Nanobody design against an N-acetyltransferase domain from Pythium oligandrum

An isoleucine on one of the target's loops is the landmark of this site: the starting nanobody surrounds its side chain and hydrogen-bonds to its backbone. The target is an N-acetyltransferase domain-containing protein from Pythium oligandrum. All structures and binding outcomes here are computed, and none is measured.

Target sequence: MNAQYESDTLPSMSEFVLRVATPADAEALSALATRTCHDTYGHLPAEDLQMVLTTAFTVDNMRKEIENPLIYTVLLFSKDDETTPCGYGMVHDHRIRIGDNDSAENYIELKRLYLDKSFHGQGAAGILMIHLMDYLREKQRKVVWLGVWENNFRAQKFYQKYGFEETGEYAIPIGTTEDRALLYTLK

Starting nanobody: QVQLVESGGGLVQAGGSLRLSCAASRRTLGILAMAWFRQAPGKEREFVAKIVIGYNITTYGDSVKGRFTISRDKGKNTVYLQMDSLKPEDTAVYYCAAEVETLGVVTSEDDYYWGQGTQVTVSS

Structure prediction before any mutation:
Amino acid sequence: MNAQYESDTLPSMSEFVLRVATPADAEALSALATRTCHDTYGHLPAEDLQMVLTTAFTVDNMRKEIENPLIYTVLLFSKDDETTPCGYGMVHDHRIRIGDNDSAENYIELKRLYLDKSFHGQGAAGILMIHLMDYLREKQRKVVWLGVWENNFRAQKFYQKYGFEETGEYAIPIGTTEDRALLYTLK
Amino acid sequence: QVQLVESGGGLVQAGGSLRLSCAASRRTLGILAMAWFRQAPGKEREFVAKIVIGYNITTYGDSVKGRFTISRDKGKNTVYLQMDSLKPEDTAVYYCAAEVETLGVVTSEDDYYWGQGTQVTVSS
């Protein structure tokens, strides 16, 4: 075989398995989301963090998000444990819906991309991101966007690597805390 | 939670101009987009214009495109609707609306906040 390619024949997930979530995954996703939220919410006072945990990451809310036809949820597993997910990603179609029907269909959000910290530095985030980017491109919406906390510099650099750029900002109230989120769009 | 205050409505002759403002409270807001709608007596509410906060991406209804311009004041949650070449059919109550960030509760309902409206009357 010529030297132009690596010895791997295809994008290999030899250490990881990726699949679409089903409602049966809601408990596992709730547990995963709860233990991975600190990259985004670890700076909050305890009451504000508890509010996030009891609203956004409950089993019932995770099930509703998995069942929502506008939300695409994927789970990442290590080959060493294919029953406990180690990462997840979510895309929310039609996320900015205000306006007339035709304009509402132009927006899609990369809603969540989280990885258990024990799997950081192994290429796993890239596996998730490449898959989500393929999904986003296939949907062909005019605006692909995400919000990222202003002090999450690692995530900011990661999104920039995949072609996102800062194009704005907005405030996110969380209980007694008001976070400044940077608005990133795909070029 | 979100409070929207419209201003700038009034009476104007056909061919004239008006500028509407909508101010939103920053302290309670995760606003993603702001929009103007209008409703004339006996008609359904009609989309006029929207702006996606932070991007300055604007969209207009067909009946106002080329005559109306939506804009925002960066650093404030205030949007403006510049209305030029006004026609009697532009007479309506104009409403400001905002779509907000939610922290993870998924609903099938629109998460919009609405102002109380401001009257625009265009005389011949």

Numbering is sequential along each chain, with no antibody scheme applied. The isoleucine is target I98, in the loop from R95 to D100, and binder A35, F37, K50, E99 and Y112 gather around it. Nearby, binder L32 and Y55 rest on target strands carrying Y170, L183 and T185. Each mutant is built on and compared with the incumbent, the best design so far.

1. The binder carrying E99D is predicted to underperform the incumbent. In CDR3, E99 lies against target I96, R97 and I98 and hydrogen-bonds to the backbone of the latter two. Aspartate keeps the charge but is a methylene shorter, so it probably cannot reach those groups. The mutant yields no reliable pose to confirm this.

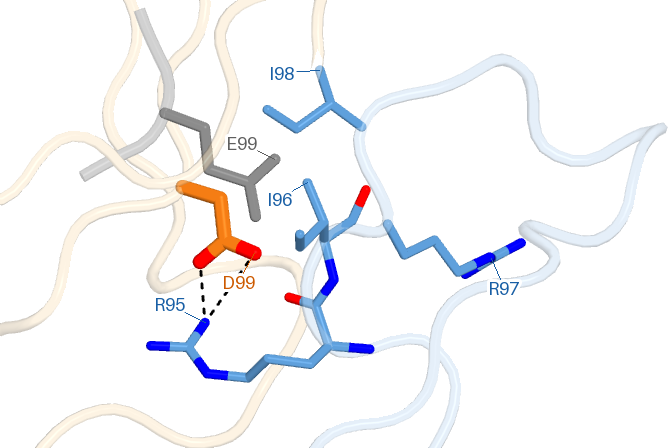
Binder E99D beside target R95, I96, R97 and I98, with the old side chain gray, the new one orange and the target's residues blue. In every panel, a dashed line is a polar contact in that particular model; only those that persist from model to model count as bonds in the text.

2. The predicted change in binding for T102I is a decrease. Binder T102, in CDR3, only grazes target R95, and the mutant cannot be placed with confidence. A larger, nonpolar side chain may be unwelcome beside the arginine, but so faint a contact explains little.

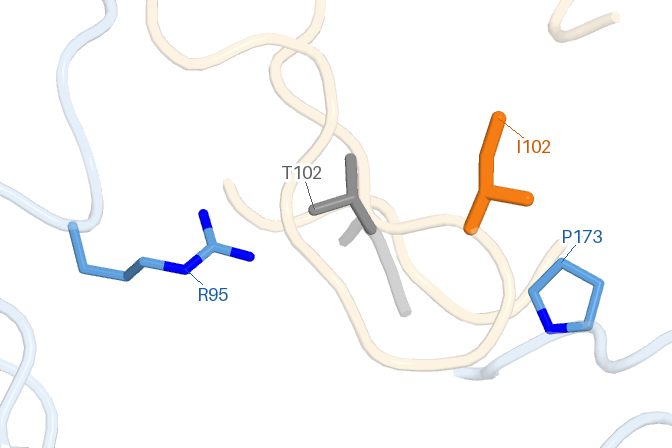
Binder T102I with target R95 and P173.

3. With L32S, the binder is modelled to bind more weakly than the incumbent. L32, in CDR1, rests against the ring of target Y170. Small, polar serine would leave that hydrophobic surface uncovered, a plausible cause, although no dependable pose emerges.

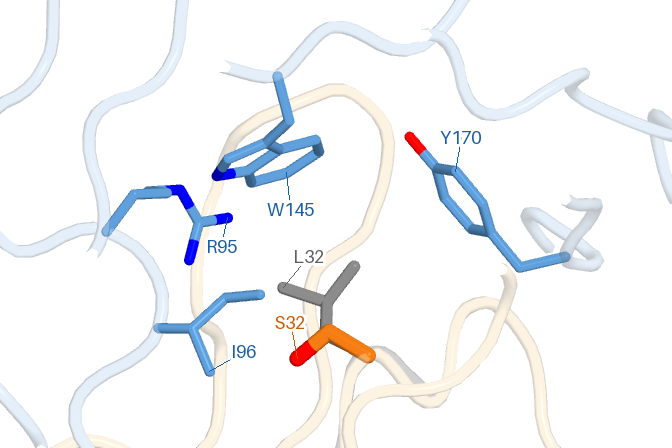
Binder L32S among target R95, I96, W145 and Y170.

4. The expectation is that T59H/T102N strengthens binding. In CDR2, T59 merely brushes target S103, whereas histidine lies against S103 and Y107 and hydrogen-bonds to Y107. Binder N102 stays as marginal to target R95 as threonine was, and binder E109 loses its backbone hydrogen bond to target R97. The contacts point to the longer, polar histidine, but neither mutation is tested alone. Both pass into the new incumbent.

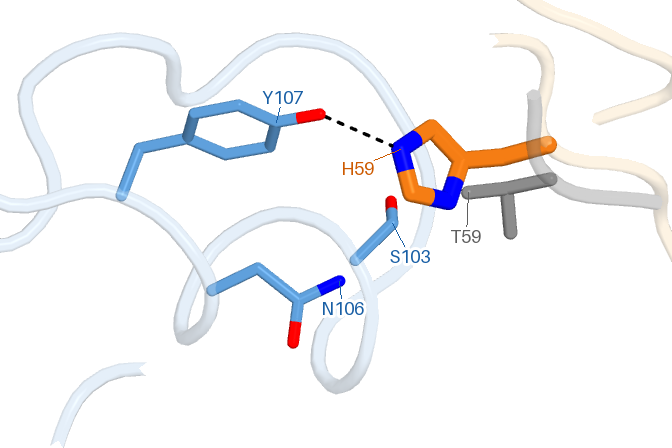
Binder T59H with target S103, N106 and Y107.

5. For the Y55V/D110L mutant, predicted binding strength shrinks sharply. Y55, in CDR2, covers target V143, W145, T167, L183 and T185, while D110, in CDR3, forms a salt bridge with target R97. Valine is probably too small for that broad patch, and leucine cannot pair with a charge. No credible pose results, and either mutation could be responsible.

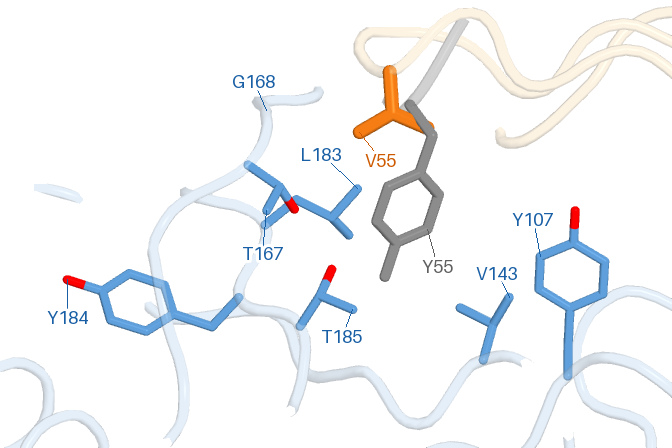
Binder Y55V among target Y107, V143, T167, L183 and T185.

6. The binder carrying L29F is predicted to roughly match the incumbent. L29, in CDR1, skims target A171, P173 and E178, and phenylalanine skims only P173. The position seems too peripheral for a ring to add useful packing, so leucine stays.

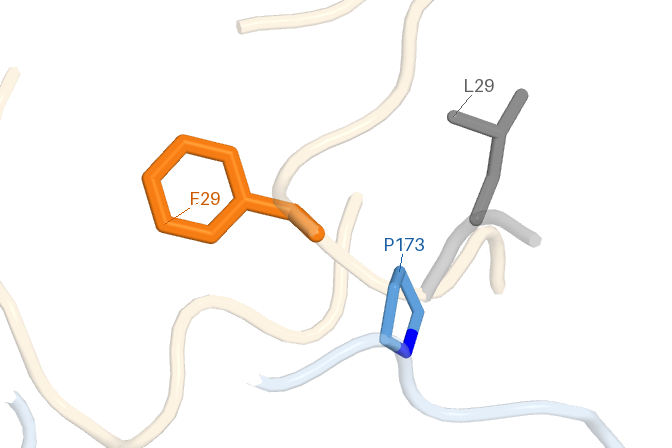
Binder L29F near target P173.

7. The predicted change in binding for Y55F is a large increase. Without its hydroxyl, the ring keeps target W145, L183 and T185 and exchanges V143 and T167 for I96. This largely hydrophobic patch presumably prefers a ring with no polar group to bury. Elsewhere, binder G30 gains a backbone-to-backbone hydrogen bond with target A171, binder E101 bonds to target Y170, and binder V106 meets target N61, while binder Y112 loses a bond to the target R97 backbone. F55 is carried forward.

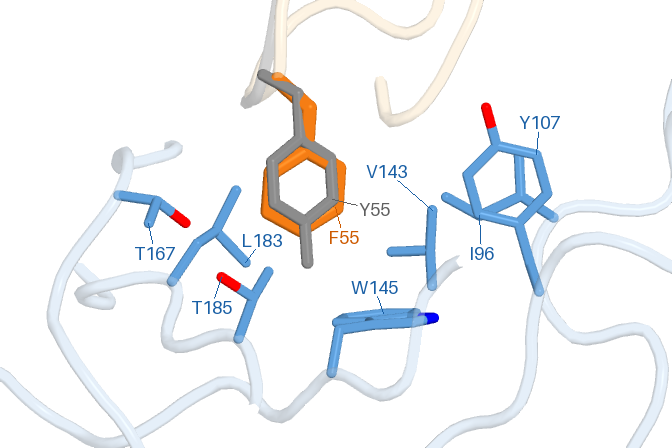
Binder Y55F among target I96, V143, W145, L183 and T185.

8. With G104D, the binder is modelled to bind more weakly than the incumbent. The backbone of G104, in CDR3, hydrogen-bonds to N61 on a target helix, which aspartate hardly reaches. Binder L103, V105 and V106 also lose contacts with target I174, T55 and N61, respectively. This stretch of CDR3 may depend on glycine's flexibility to settle against the target.

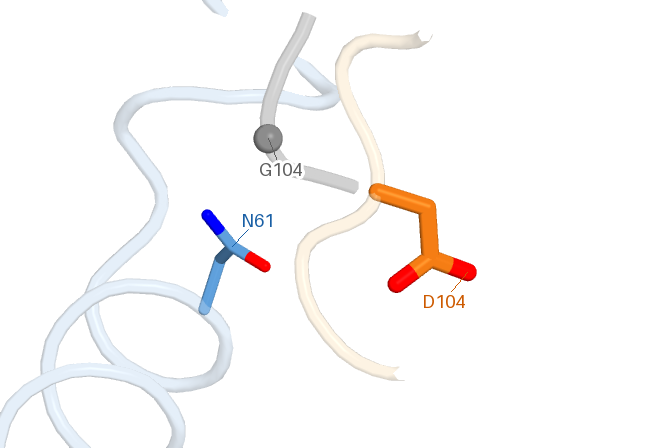
Binder G104D beside target N61.

9. The expectation is that E99D, now on the current incumbent, greatly weakens binding. Aspartate retains glutamate's salt bridge to target R95 and its contact with I98, but loses the packing on I96 and R97 and the hydrogen bonds to the R97 and I98 backbone. Binder E101 also loses its links to target R95 and Y170, and new contacts from binder F55 and V100 do not compensate. Together with mutant 1, this suggests that position 99 needs reach as well as charge.

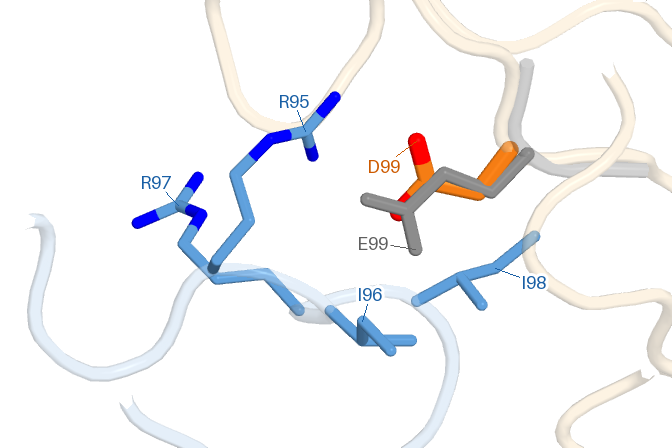
Binder E99D against target R95, I96, R97 and I98.

10. For the G30K/Y112F mutant, predicted binding strength holds about steady. In CDR1, lysine trades glycine's backbone bond with target A171 for packing on Y170. In CDR3, phenylalanine gives up tyrosine's hydrogen bond to the target I98 backbone but lies against R97 and I98. Binder I31 and I53 pick up target Y170 as binder L32 leaves it, and binder K50 and E99 lose polar links to target I96 and R95. Gains and losses may cancel, and neither mutation is kept.

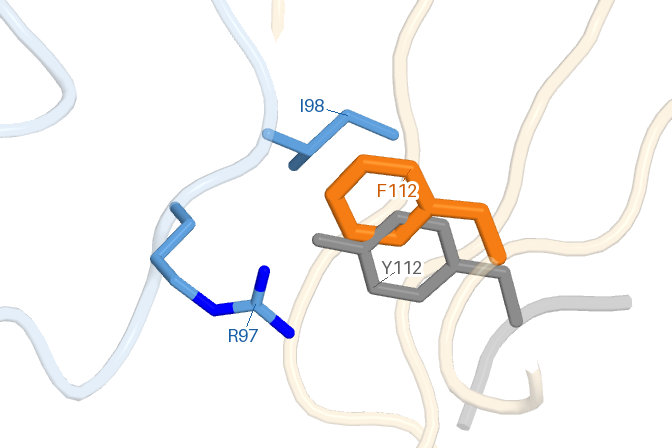
Binder Y112F with target R97 and I98.

11. The binder carrying L32P is predicted to fall far short of the incumbent, and it has no trustworthy pose. Like serine, proline lacks leucine's reach toward target Y170. It also constrains the backbone and may distort CDR1, which could explain the heavier penalty.

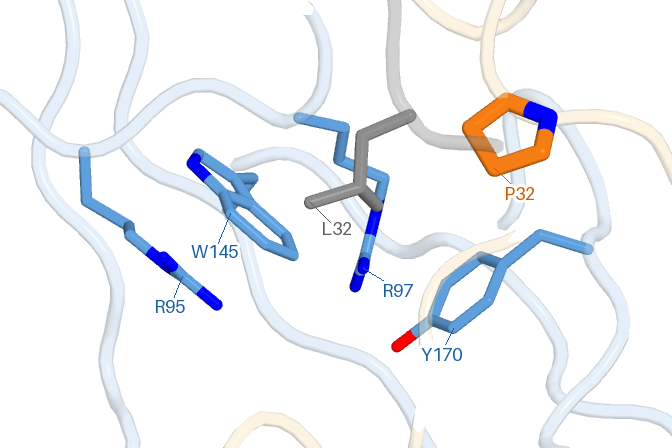
Binder L32P among target R95, R97, W145 and Y170.

12. The predicted change in binding for G54L is an increase. G54, in CDR2, sits at the fringe of target T167, G168, E169 and L183. Leucine packs against target W145, Y170 and L183, apparently filling hydrophobic space that glycine leaves empty, and neighboring binder F55 gains target Y107. This seems to outweigh the loss of binder E101's bond to target Y170 and binder V105's contacts with target T55 and A56. L54 joins the incumbent.

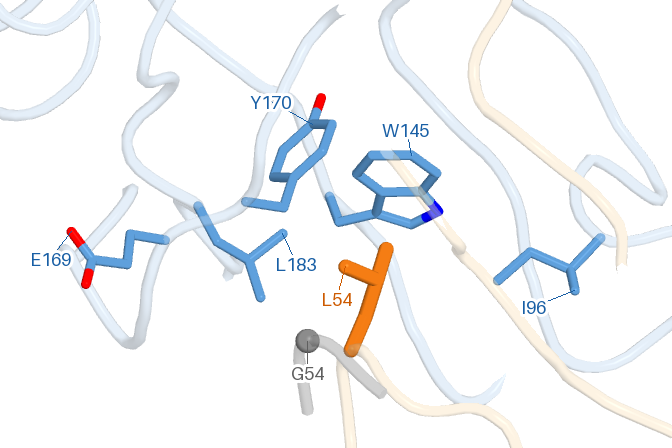
Binder G54L among target I96, W145, E169, Y170 and L183.

13. With A33L, the binder is modelled to bind much more weakly than the incumbent. A33, in CDR1, lightly touches target I96 and I98, and leucine manages only a faint contact with I96. Binder A35 and K50 lose their packing on target I98, and binder F37 loses target G99. The extra bulk probably pushes the target loop out of its seat.

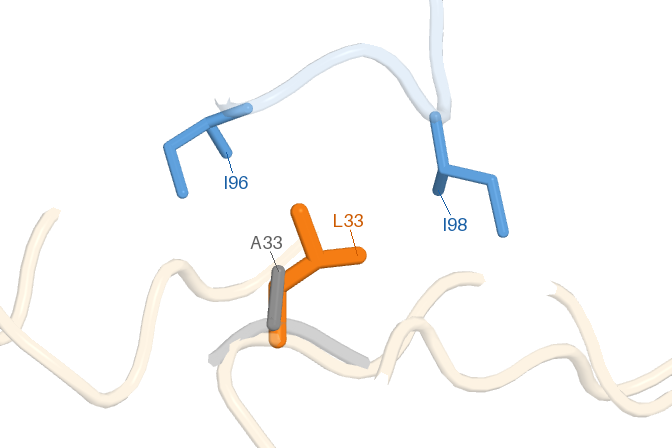
Binder A33L beside target I96 and I98.

14. The expectation is that L29M leaves binding about unchanged. Leucine only brushes target P173 and E178, while methionine lies against A171 and E178, and binder V105 regains target T55. These additions at the rim seem to be worth little, and the incumbent stands.

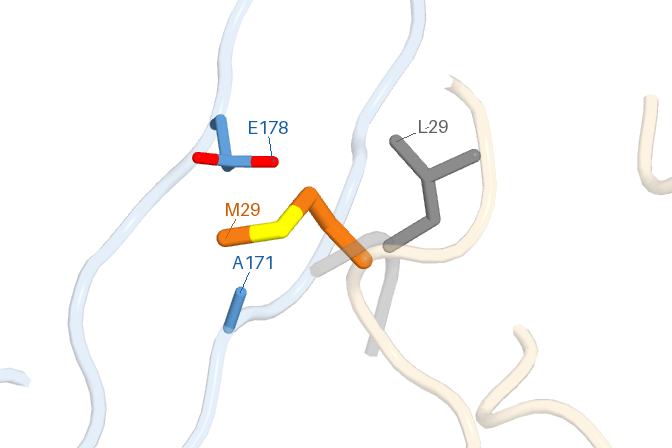
Binder L29M with target A171 and E178.

15. For the Y112T mutant, predicted binding strength shrinks. Threonine still contacts target I98 but lacks tyrosine's hydrogen bond to its backbone. Binder E99 gains packing on target R97, and binder E101 loses target I172. Phenylalanine also lacks that bond and is tolerated alongside G30K, so the missing ring may matter more than the missing bond.

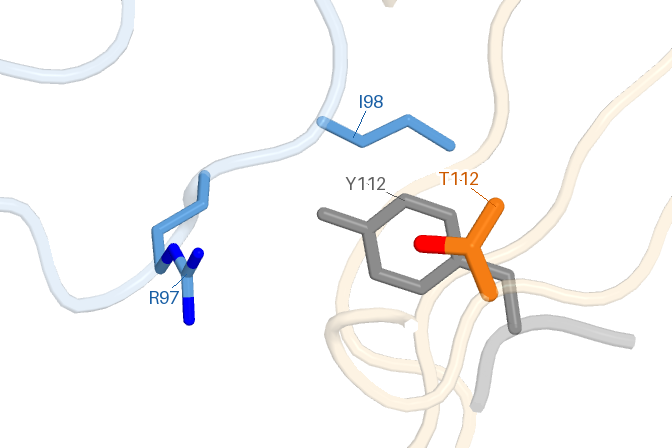
Binder Y112T with target R97 and I98.

16. The binder carrying L29V is predicted to perform about as well as the incumbent. Valine packs against target A171, P173 and E178, where leucine makes only glancing contact. As with phenylalanine and methionine, altered packing here brings no clear benefit, and L29 remains.

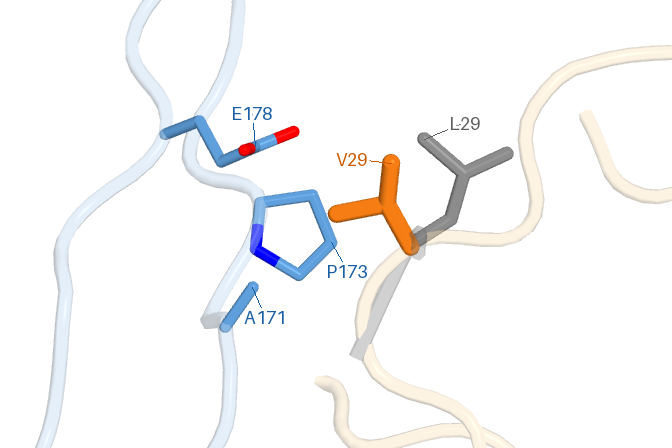
Binder L29V with target A171, P173 and E178.

17. The predicted change in binding for A97W/Y112M is a large decrease. Binder A97, at the base of CDR3, just reaches target I98, while binder Y112 both packs against and hydrogen-bonds to it. Tryptophan could crowd the isoleucine, and methionine offers neither ring nor hydroxyl. With no reliable pose and both mutations present, their effects cannot be separated.

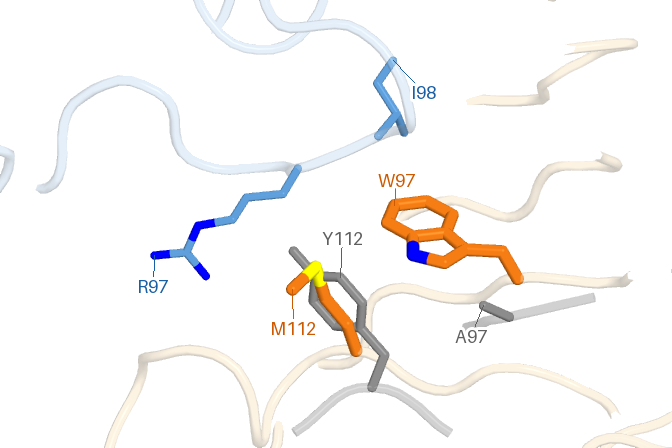
Binder A97W/Y112M beside target R97 and I98.

18. With K50R, the binder is modelled to bind more weakly than the incumbent. K50, in CDR2, hydrogen-bonds to the target I96 and I98 backbone and to S103, and packs on I98 and S103. Arginine loses the I96 bond and the S103 packing, and binder H59 loses its hold on target S103 and Y107. New contacts from binder V105 and V106 do not make up for this. The broader guanidinium group probably fits this tight space poorly and dislodges the histidine.

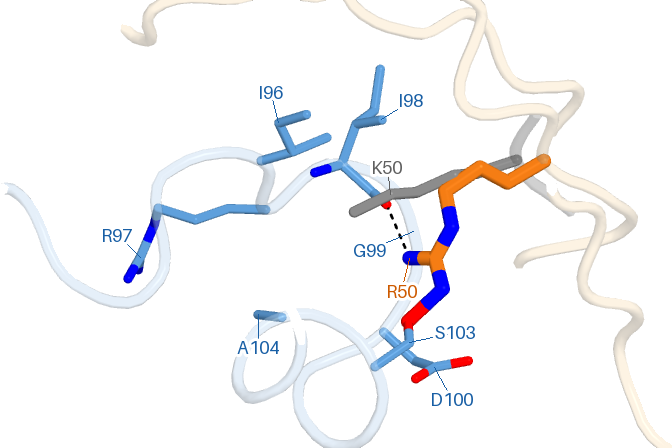
Binder K50R among target I96, R97, I98, G99, D100 and S103.

The best design overall is mutant 12, which carries G54L/Y55F/T59H/T102N. It is predicted to bind far better than the starting nanobody, and its modelled interface is confident.

Final nanobody: QVQLVESGGGLVQAGGSLRLSCAASRRTLGILAMAWFRQAPGKEREFVAKIVILFNITHYGDSVKGRFTISRDKGKNTVYLQMDSLKPEDTAVYYCAAEVENLGVVTSEDDYYWGQGTQVTVSS

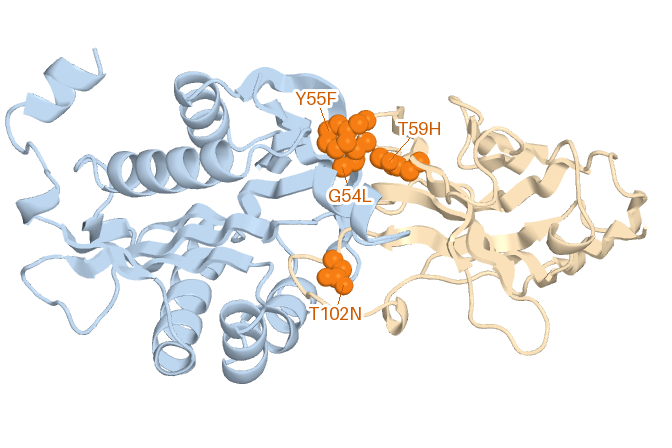
The whole final complex, with the target pale blue, the binder pale orange and the side chains that differ from the start as orange spheres.

The predictions favor a binder that holds the target's I98 loop closely. Binder A35, F37 and Y112 enclose the isoleucine, with an aromatic ring preferred at 112. Lysine at 50 and glutamate at 99 reach the loop's backbone, and binder E99 and E101 pair with target R95. Even conservative swaps at 50 and 99 lower predicted binding, as does extra bulk at 33. Alanine is also the safer choice at binder 97, though tryptophan is tested only in a pair.

On the neighboring strands, the predictions favor hydrophobic cover for target W145, Y170 and L183: leucine at binder 32 and 54, and phenylalanine over tyrosine at 55. Histidine at 59 suits target S103 and Y107, although its predicted gain is shared with N102. Glycine is worth keeping at binder 104, while serine or proline at 32 and isoleucine at 102 are best avoided. Binder position 29 accepts varied hydrophobic side chains with little predicted effect.